The target is a transposase IS200-like domain-containing protein from the Bacteroidota/Chlorobiota group.

Target sequence: MKNNRKHIREKKHRLRPELYTGERIVAYTGNVKNRDFLFSNDRAFYQIEKILLEALAAHNCDAYVYLFMPDHFHFILTGKNAKSNIKKCIDSFKQKSGYWLYKNLPDFKWQKDYYDHILRSDKDLSNQIRYILNNPVKAGLVNCWKKYKMRGSTIYNLDEWD

Starting minibinder: SELEQKLANFRKTMRAKFDETEQKIRETIAVMEEKGDDAEEEKKIFEELQEEIQGLEKEYYKTHHELEQMIAASQ

Structure prediction before any mutation:
Amino acid sequence: MKNNRKHIREKKHRLRPELYTGERIVAYTGNVKNRDFLFSNDRAFYQIEKILLEALAAHNCDAYVYLFMPDHFHFILTGKNAKSNIKKCIDSFKQKSGYWLYKNLPDFKWQKDYYDHILRSDKDLSNQIRYILNNPVKAGLVNCWKKYKMRGSTIYNLDEWD
Amino acid sequence: SELEQKLANFRKTMRAKFDETEQKIRETIAVMEEKGDDAEEEKKIFEELQEEIQGLEKEYYKTHHELEQMIAASQ
């Protein structure tokens, strides 16, 4: 039975579960509920970044890039080996950061759904990383992508990118 | 308050539809490239969609900031 208090259907994971395992590369977008500005300052970012990094380590995953816009996030995640489970990683991140929000910043919640897609080539990966890094410039938050600090990588030193 | 809630729900719904459309276009391009088809026109359309989404986000953030300043000034 659908929840009548939500008009937005739960986002289906349209890809088969095995496509979220191993050394696959998956891009994720998740929203803060009601587009609330959770990441308007550094304090929420640093705690939620820590939770993300812990989830990546616990599930043998890496992030090519992660970036937190004021009201949503963009990640590109990958597994370190064939047994890594990228879907469990993102689900663990949302569960643990959601609990942290409940306890510490209860006015903020994640939107239930997230969106994903598989990246298929190195050219596609580089283009998507650069697209994500440029989002704050295109959104008018900063005038140079290097000035936006609510981002990182477990694979690259992004500050060395041109 | 009710209007503000409806607007927030509309913006949430709008974002979901854009993300869904982006995913479908990405999948279409991937299928075309696996078959050896030329997907350059589809890639241009996708880039244009991304630019439109970024423009809408820019206007949303700007409007949100201006509204917050007006509310603070009226306190």
């Amino acid at each position: 039975m659908k929840n009548n208090r939500k008009h937005i259907r739960e986002k289906k994971h349209r890809l088969r579960p095995e496509l979220y395992t191993g050394e696959r590369i998956v891009a994720y977008t998740g929203n803060v509920k009601n587009r609330d500005f959770l990441f308007s300052n550094d304090r929420a970012f640093y705690q939620i970044e820590k939770i993300l990094l812990e989830a990546l380590a616990a599930h043998n995953c890496d992030a090519y890039v992660y970036l937190f816009m004021p009201d949503h996030f963009h990640f590109i995640l990958t597994g370190k080996n064939a047994k890594s489970n990228i879907k469990k990683c993102i689900d663990s991140f949302k569960q643990k950061s959601g609990y942290w929000l409940y306890k510490n910043l209860p006015d903020f919640k994640w939107q239930k759904d997230y969106y994903d897609h598989i990246l298929r080539s190195d050219k596609d990966l580089s283009n998507q990383i650069r697209y994500i890094l440029n989002n704050p410039v295109k959104a008018g938050l900063v005038n140079c992508w290097k000035k936006y600090k609510m981002r990182g990588s477990t694979i690259y030193n992004l500050d060395e990118w041109d | 308050s009710e209007l503000e809630q409806k607007l927030a729900n509309f913006r949430k719904t709008m974002r979901a539809k854009f993300d869904e459309t982006e995913q479908k276009i990405r999948e279409t391009i991937a299928v075309m490239e696996e078959k050896g088809d030329d997907a350059e026109e589809e890639k241009k359309i996708f880039e244009e969609l991304q630019e439109e989404i970024q423009g809408l986000e820019k206007e949303y953030y700007k409007t949100h900031h201006e509204l917050e300043q007006m509310i603070a000034a009226s306190q």

Every structure here is modelled, and every binding outcome is a prediction from those models rather than a measurement.

## Ala16→Glu

Predicted binding after Ala16→Glu is on par with that of the incumbent, the starting design. The alanine, on the binder's first helix, only grazes target Tyr115. The variant cannot be placed reliably, so the tie says little about how glutamate fits, and alanine stays.

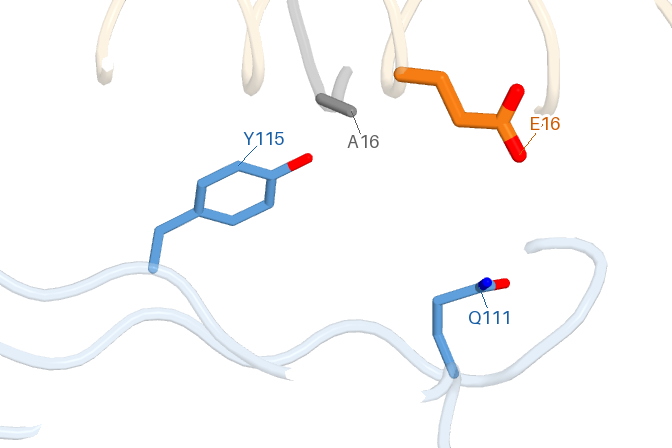
Ala16→Glu, with the old side chain in gray, the new in orange, and target Gln111 and Tyr115 in blue. Only one of the repeated predictions is pictured each time, with dashes for its possible hydrogen bonds; the discussion ignores those that don't recur across predictions.

## Lys12→His

Lys12→His, also on helix 1, amounts to a neutral change in the prediction. Lysine brushes target Asn34 and Arg35, while histidine rests against Arg35 to no evident benefit. Lysine is retained.

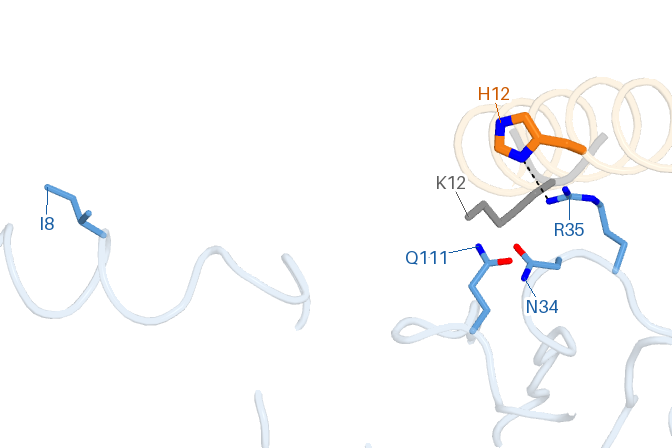
Lys12→His with target Ile8, Asn34, Arg35 and Gln111.

## Met14→Glu, Glu20→Lys and Arg26→Tyr

The verdict on Met14→Glu, Glu20→Lys and Arg26→Tyr together is greatly improved predicted binding, and this helix 1 variant becomes the incumbent. Position 14 has no lasting contact either way, and position 20 loses a glancing one with target Tyr115. Arg26 packed against and hydrogen-bonded to target His117, whereas Tyr26 lies against Tyr115.

The binder also shifts. Its Arg11 hydrogen-bonds to the backbone of target Asn34, its Phe18 meets target Arg35, and its Arg15 leaves that like-charged arginine and settles against Asn34. This variant alone cannot tell us which mutation is responsible.

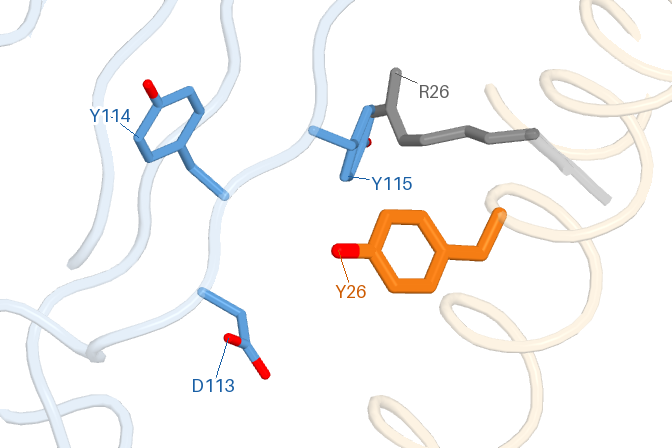
Arg26→Tyr with target Asp113, Tyr114 and Tyr115, the old binder superposed on the new pose.

## Tyr26→Arg

For the Tyr26→Arg variant, computed binding shows a large loss relative to the incumbent. Arginine returns to target His117, the pose moves, and the new contacts of binder Arg11, Arg15 and Phe18 disappear. This reversion isolates position 26, suggesting that an aromatic ring against target Tyr115 helps seat the whole helix. Tyrosine stays.

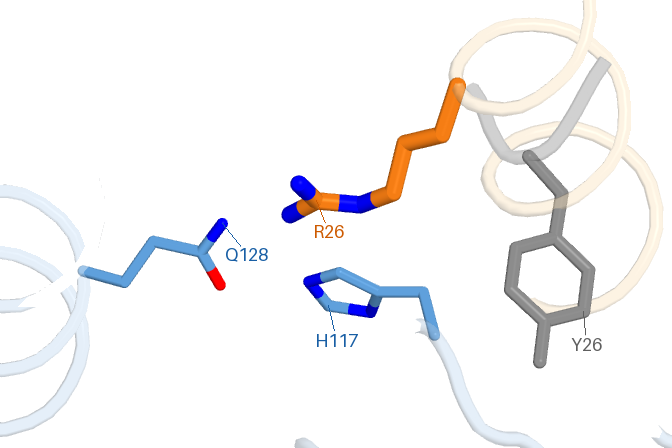
Tyr26→Arg with target His117 and Gln128, the old binder superposed on the new pose.

## Gln54→His

Predicted binding after Gln54→His, on helix 2, is far worse than the incumbent's. Glutamine lies against target Tyr131 and Lys138 and hydrogen-bonds to Asn135. Histidine keeps these partners and adds a hydrogen bond to Tyr131, but binder Lys43 and Phe46 lose their packing with target Asp124 and His117, and binder Arg11 loses its backbone bond. Perhaps the rigid ring fits locally at the expense of more distant contacts. Glutamine is kept.

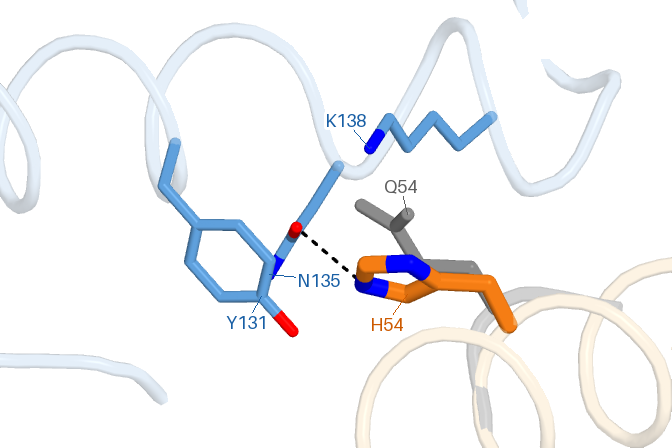
Gln54→His with target Tyr131, Asn135 and Lys138.

## Ile29→Arg

Ile29→Arg is a predicted setback and is dropped. On helix 1, isoleucine spans target Tyr115 and His117. Arginine engages only His117, albeit with a hydrogen bond, and the shifted binder loses the contacts of its Lys43 and Phe46. A compact hydrophobic side chain seems better suited to these two rings.

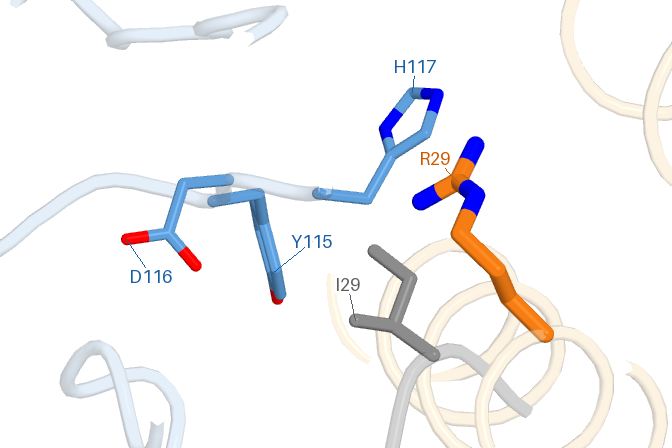
Ile29→Arg with target Tyr115, Asp116 and His117.

## Arg15→Glu

The verdict on Arg15→Glu is essentially unchanged predicted binding, so arginine stays. This helix 1 position keeps its contact with target Asn34 and adds Arg35. A negative charge should suit that neighbour, but binder Arg11 loses its hydrogen bond to the Asn34 backbone, which may cancel any benefit.

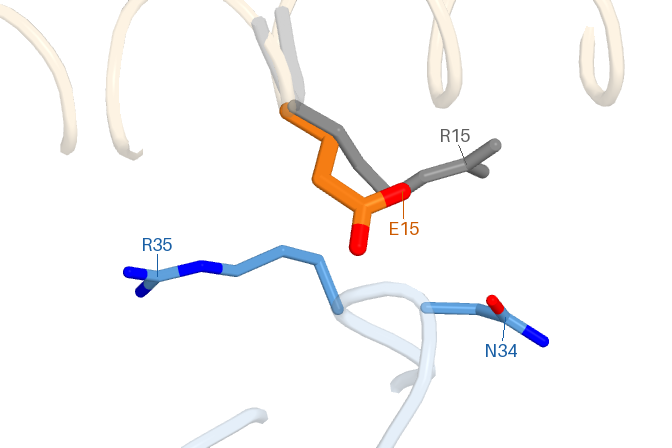
Arg15→Glu with target Asn34 and Arg35.

## Lys43→Leu

For Lys43→Leu, on helix 2, modelled binding comes out level with the incumbent. Lysine forms a salt bridge with target Asp124, which leucine hardly reaches, while binder Gln50 gains a hydrogen bond to target Tyr131. The bridge appears dispensable, as surface ion pairs often are, though lysine remains.

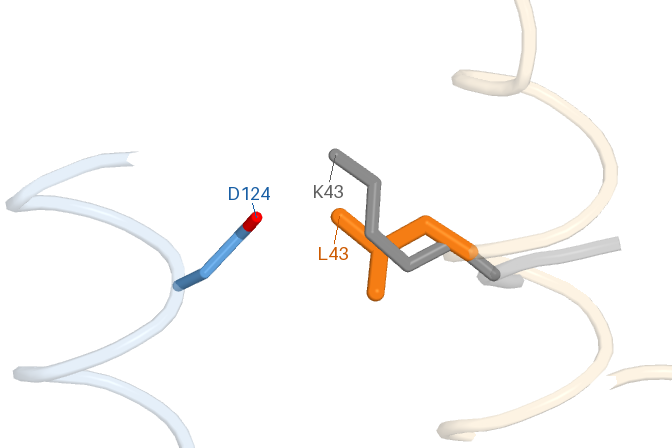
Lys43→Leu with target Asp124.

## Gln50→Trp

Binding after Gln50→Trp is predicted to be far worse than the incumbent's. From helix 2, glutamine hydrogen-bonds to target Gln128 and leans on Tyr131. The indole may be too bulky here, but the variant yields no dependable pose in which to check. It is discarded.

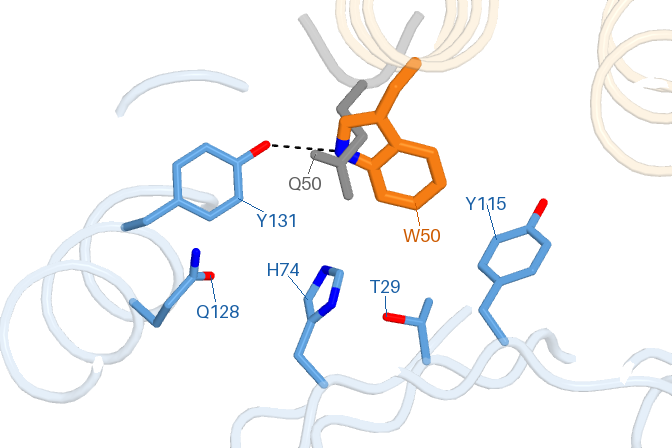
Gln50→Trp with target Thr29, His74, Tyr115, Gln128 and Tyr131.

## Glu14→Met

Glu14→Met is a predicted improvement, and the variant becomes the incumbent. Neither side chain at this helix 1 position makes a persistent contact with the target, so the contacts do not explain why restoring methionine helps.

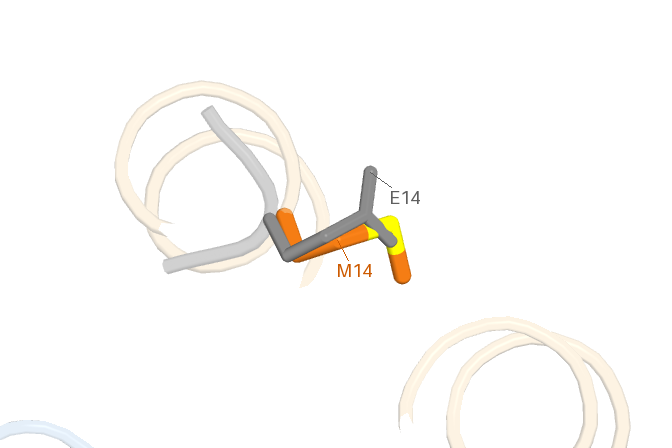
Glu14→Met, with no target residue near enough to draw.

## Tyr61→Ile

The computed verdict on Tyr61→Ile is roughly unchanged binding. Tyrosine, on helix 2, sits among target Phe37, Met69, Pro70, Ala139 and Leu141 and hydrogen-bonds to Asp71. Isoleucine keeps Phe37, Pro70 and Leu141, while binder Glu57 trades its hydrogen bond to target His72 for a salt bridge with Arg35. Hydrophobic contact may matter more here than the hydroxyl. Tyrosine is retained.

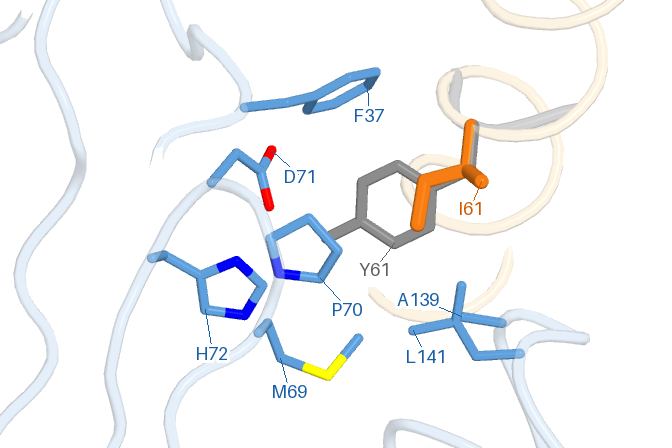
Tyr61→Ile with target Phe37, Met69, Pro70, Asp71, His72, Ala139 and Leu141.

## Tyr26→Arg with Met14

With binder Met14 restored, Tyr26→Arg gives a large predicted loss relative to the incumbent. Position 26 again swaps target Tyr115 for His117 and the binder moves, breaking the contacts of its Arg15, Phe18 and Glu22 with target Asn34, Arg35 and Asn31, respectively. The preference for tyrosine holds in both backgrounds, and it stays.

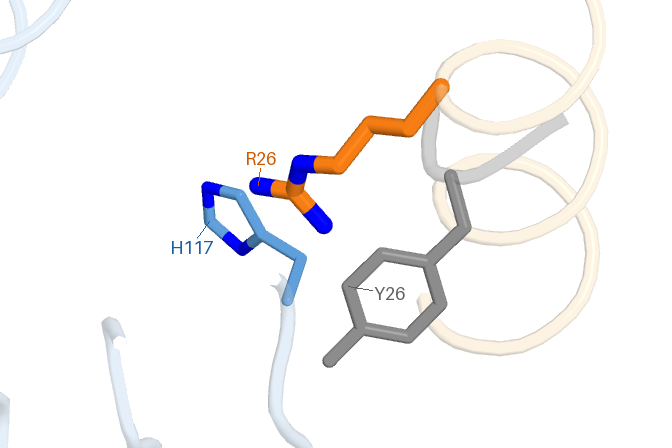
Tyr26→Arg with target His117, the old binder superposed on the new pose.

## Gln23→Glu, Ala30→Glu and Asp38→Glu

Expected binding after Gln23→Glu, Ala30→Glu and Asp38→Glu is on par with the incumbent's. On helix 1, position 23 loses a faint contact with target Asn4 and position 30 gains one with target Lys12. Position 38, in the binder's loop, has no steady partner. All look peripheral, and none is carried forward.

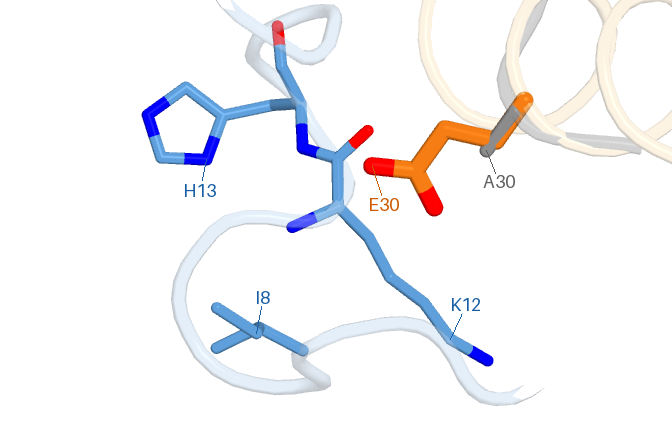
Ala30→Glu with target Ile8, Lys12 and His13.

## Glu27→Leu

Glu27→Leu comes out as a setback in the prediction, so glutamate stays. This helix 1 position goes from skimming target Asn4 to packing against His7. Meanwhile, binder Ile29 leaves target Tyr115, and binder Glu33 loses its salt bridge with target Arg120. The new contact seems to cost more useful ones.

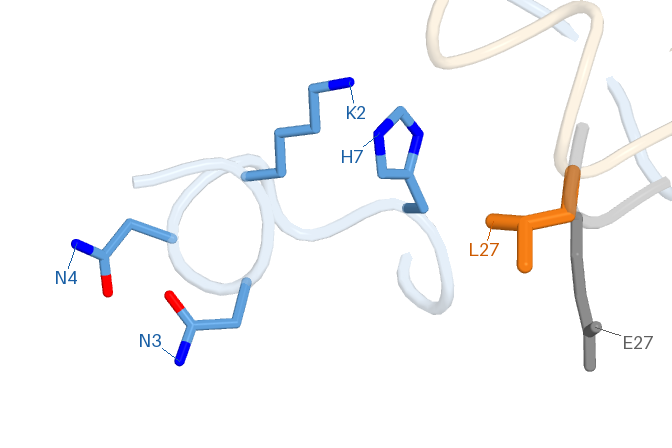
Glu27→Leu with target Lys2, Asn3, Asn4 and His7.

## His64→Arg

The verdict on His64→Arg is sharply reduced predicted binding, and it is rejected. Histidine, on helix 2, rests against target Phe37. A long, charged side chain may be a poor substitute for that ring, although the variant's placement is too uncertain to confirm this.

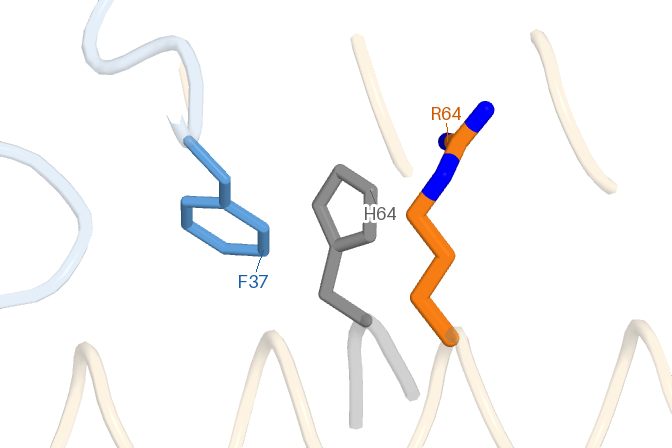
His64→Arg with target Phe37, the variant superposed on the earlier pose.

## Tyr60→Arg

For Tyr60→Arg, on helix 2, the result is a loss in modelled binding relative to the incumbent. Both side chains contact target Arg35 and Phe37 and hydrogen-bond to the Arg35 backbone, and arginine adds a salt bridge to Asp71. However, target Asn135 loses its packing with binder Gln54 and its hydrogen bond with binder Glu57, which may outweigh the bridge. Tyrosine is kept.

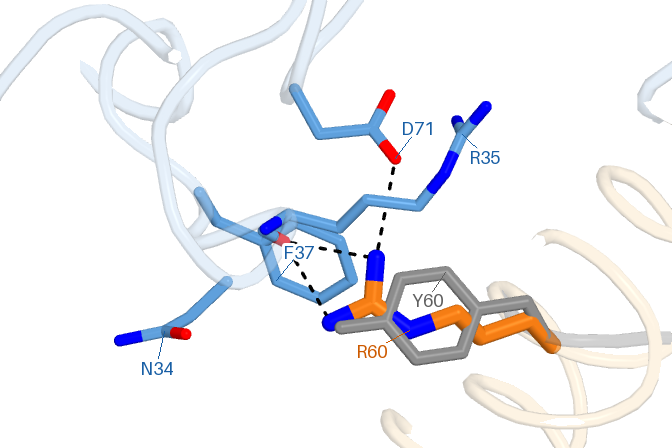
Tyr60→Arg with target Asn34, Arg35, Phe37 and Asp71.

## Gln23→Glu, Thr28→Ile and Glu57→Trp

Predicted binding after Gln23→Glu, Thr28→Ile and Glu57→Trp is far worse than the incumbent's, and no trustworthy pose emerges. The two helix 1 residues had little or no contact, whereas Glu57, on helix 2, hydrogen-bonded to target His72 and Asn135. That makes tryptophan the likeliest cause, though it is not tested alone. All three are dropped.

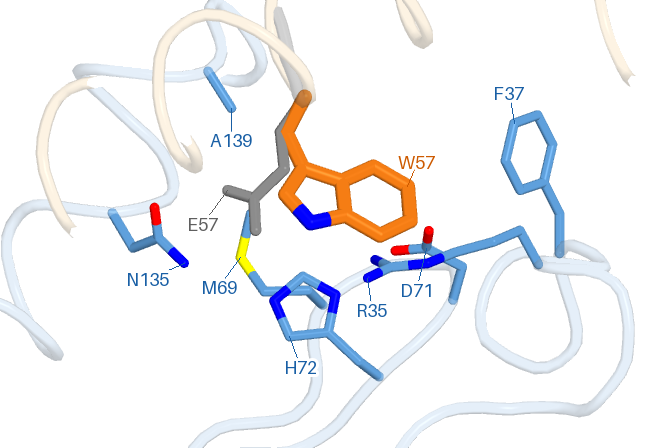
Glu57→Trp with target residues including Arg35, His72 and Asn135, the variant superposed on the earlier pose.

## Phe18→Leu

Phe18→Leu is predicted to be a neutral change, and phenylalanine stays. Both side chains reach target Arg35 from helix 1. The pose shifts so that binder Asp19 forms a salt bridge with Arg35, and binder Glu22 replaces Ile25 and Ile29 against target Tyr115. These exchanges apparently balance.

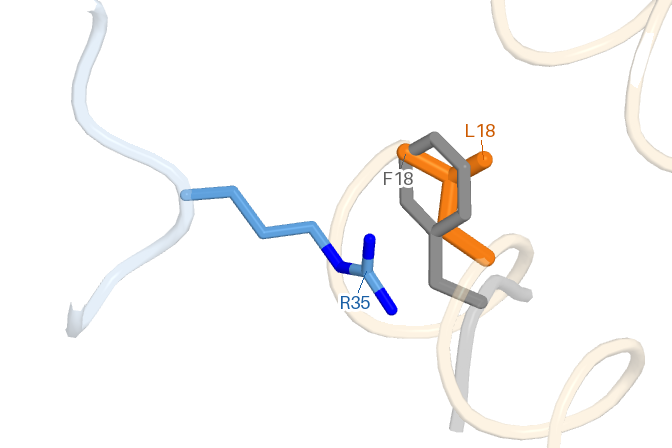
Phe18→Leu with target Arg35.

## The resulting design

The best design carries Glu20→Lys and Arg26→Tyr. It has a confidently modelled interface and is predicted to bind far better than the start. The reversions support Tyr26, while Lys20 is never tested alone.

Final sequence: SELEQKLANFRKTMRAKFDKTEQKIYETIAVMEEKGDDAEEEKKIFEELQEEIQGLEKEYYKTHHELEQMIAASQ

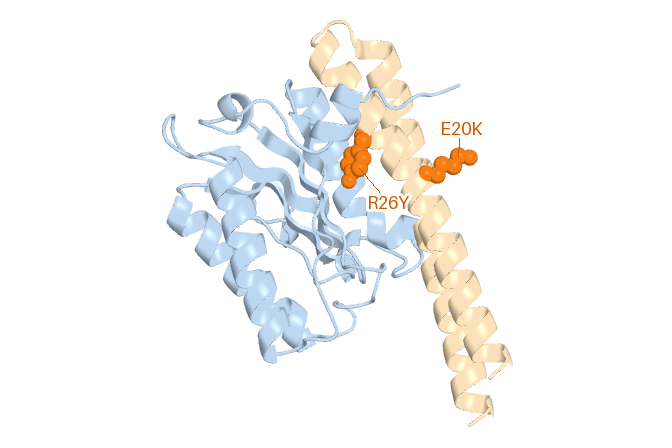
The final complex, with the target in pale blue, the binder in pale orange and the side chains that differ from the start as orange spheres.

## What this target wants

On the binder's first helix, the predictions favor tyrosine at 26 and a compact hydrophobic residue at 29, together covering target Tyr115 and His117. In that pose, binder Arg11, Arg15 and Phe18 line the target's Asn34–Asp36 loop, and binder Glu33 pairs with target Arg120.

On the second helix, they favor the slender polar side chains of Gln50, Gln54 and Glu57, which hydrogen-bond to target Gln128, Asn135 and His72. Beyond these, they favor rings at binder positions 60 and 64 against target Phe37, and a hydrophobic residue at 61, either tyrosine or isoleucine. Binder positions 15, 18 and 43 also allow some latitude.

The predictions argue against arginine at binder positions 26, 29, 60 and 64, leucine at 27, histidine at 54, and tryptophan at 50 and probably 57. Several of these add a local contact while others are lost elsewhere, so the modelled preference is for side chains that keep both helices seated.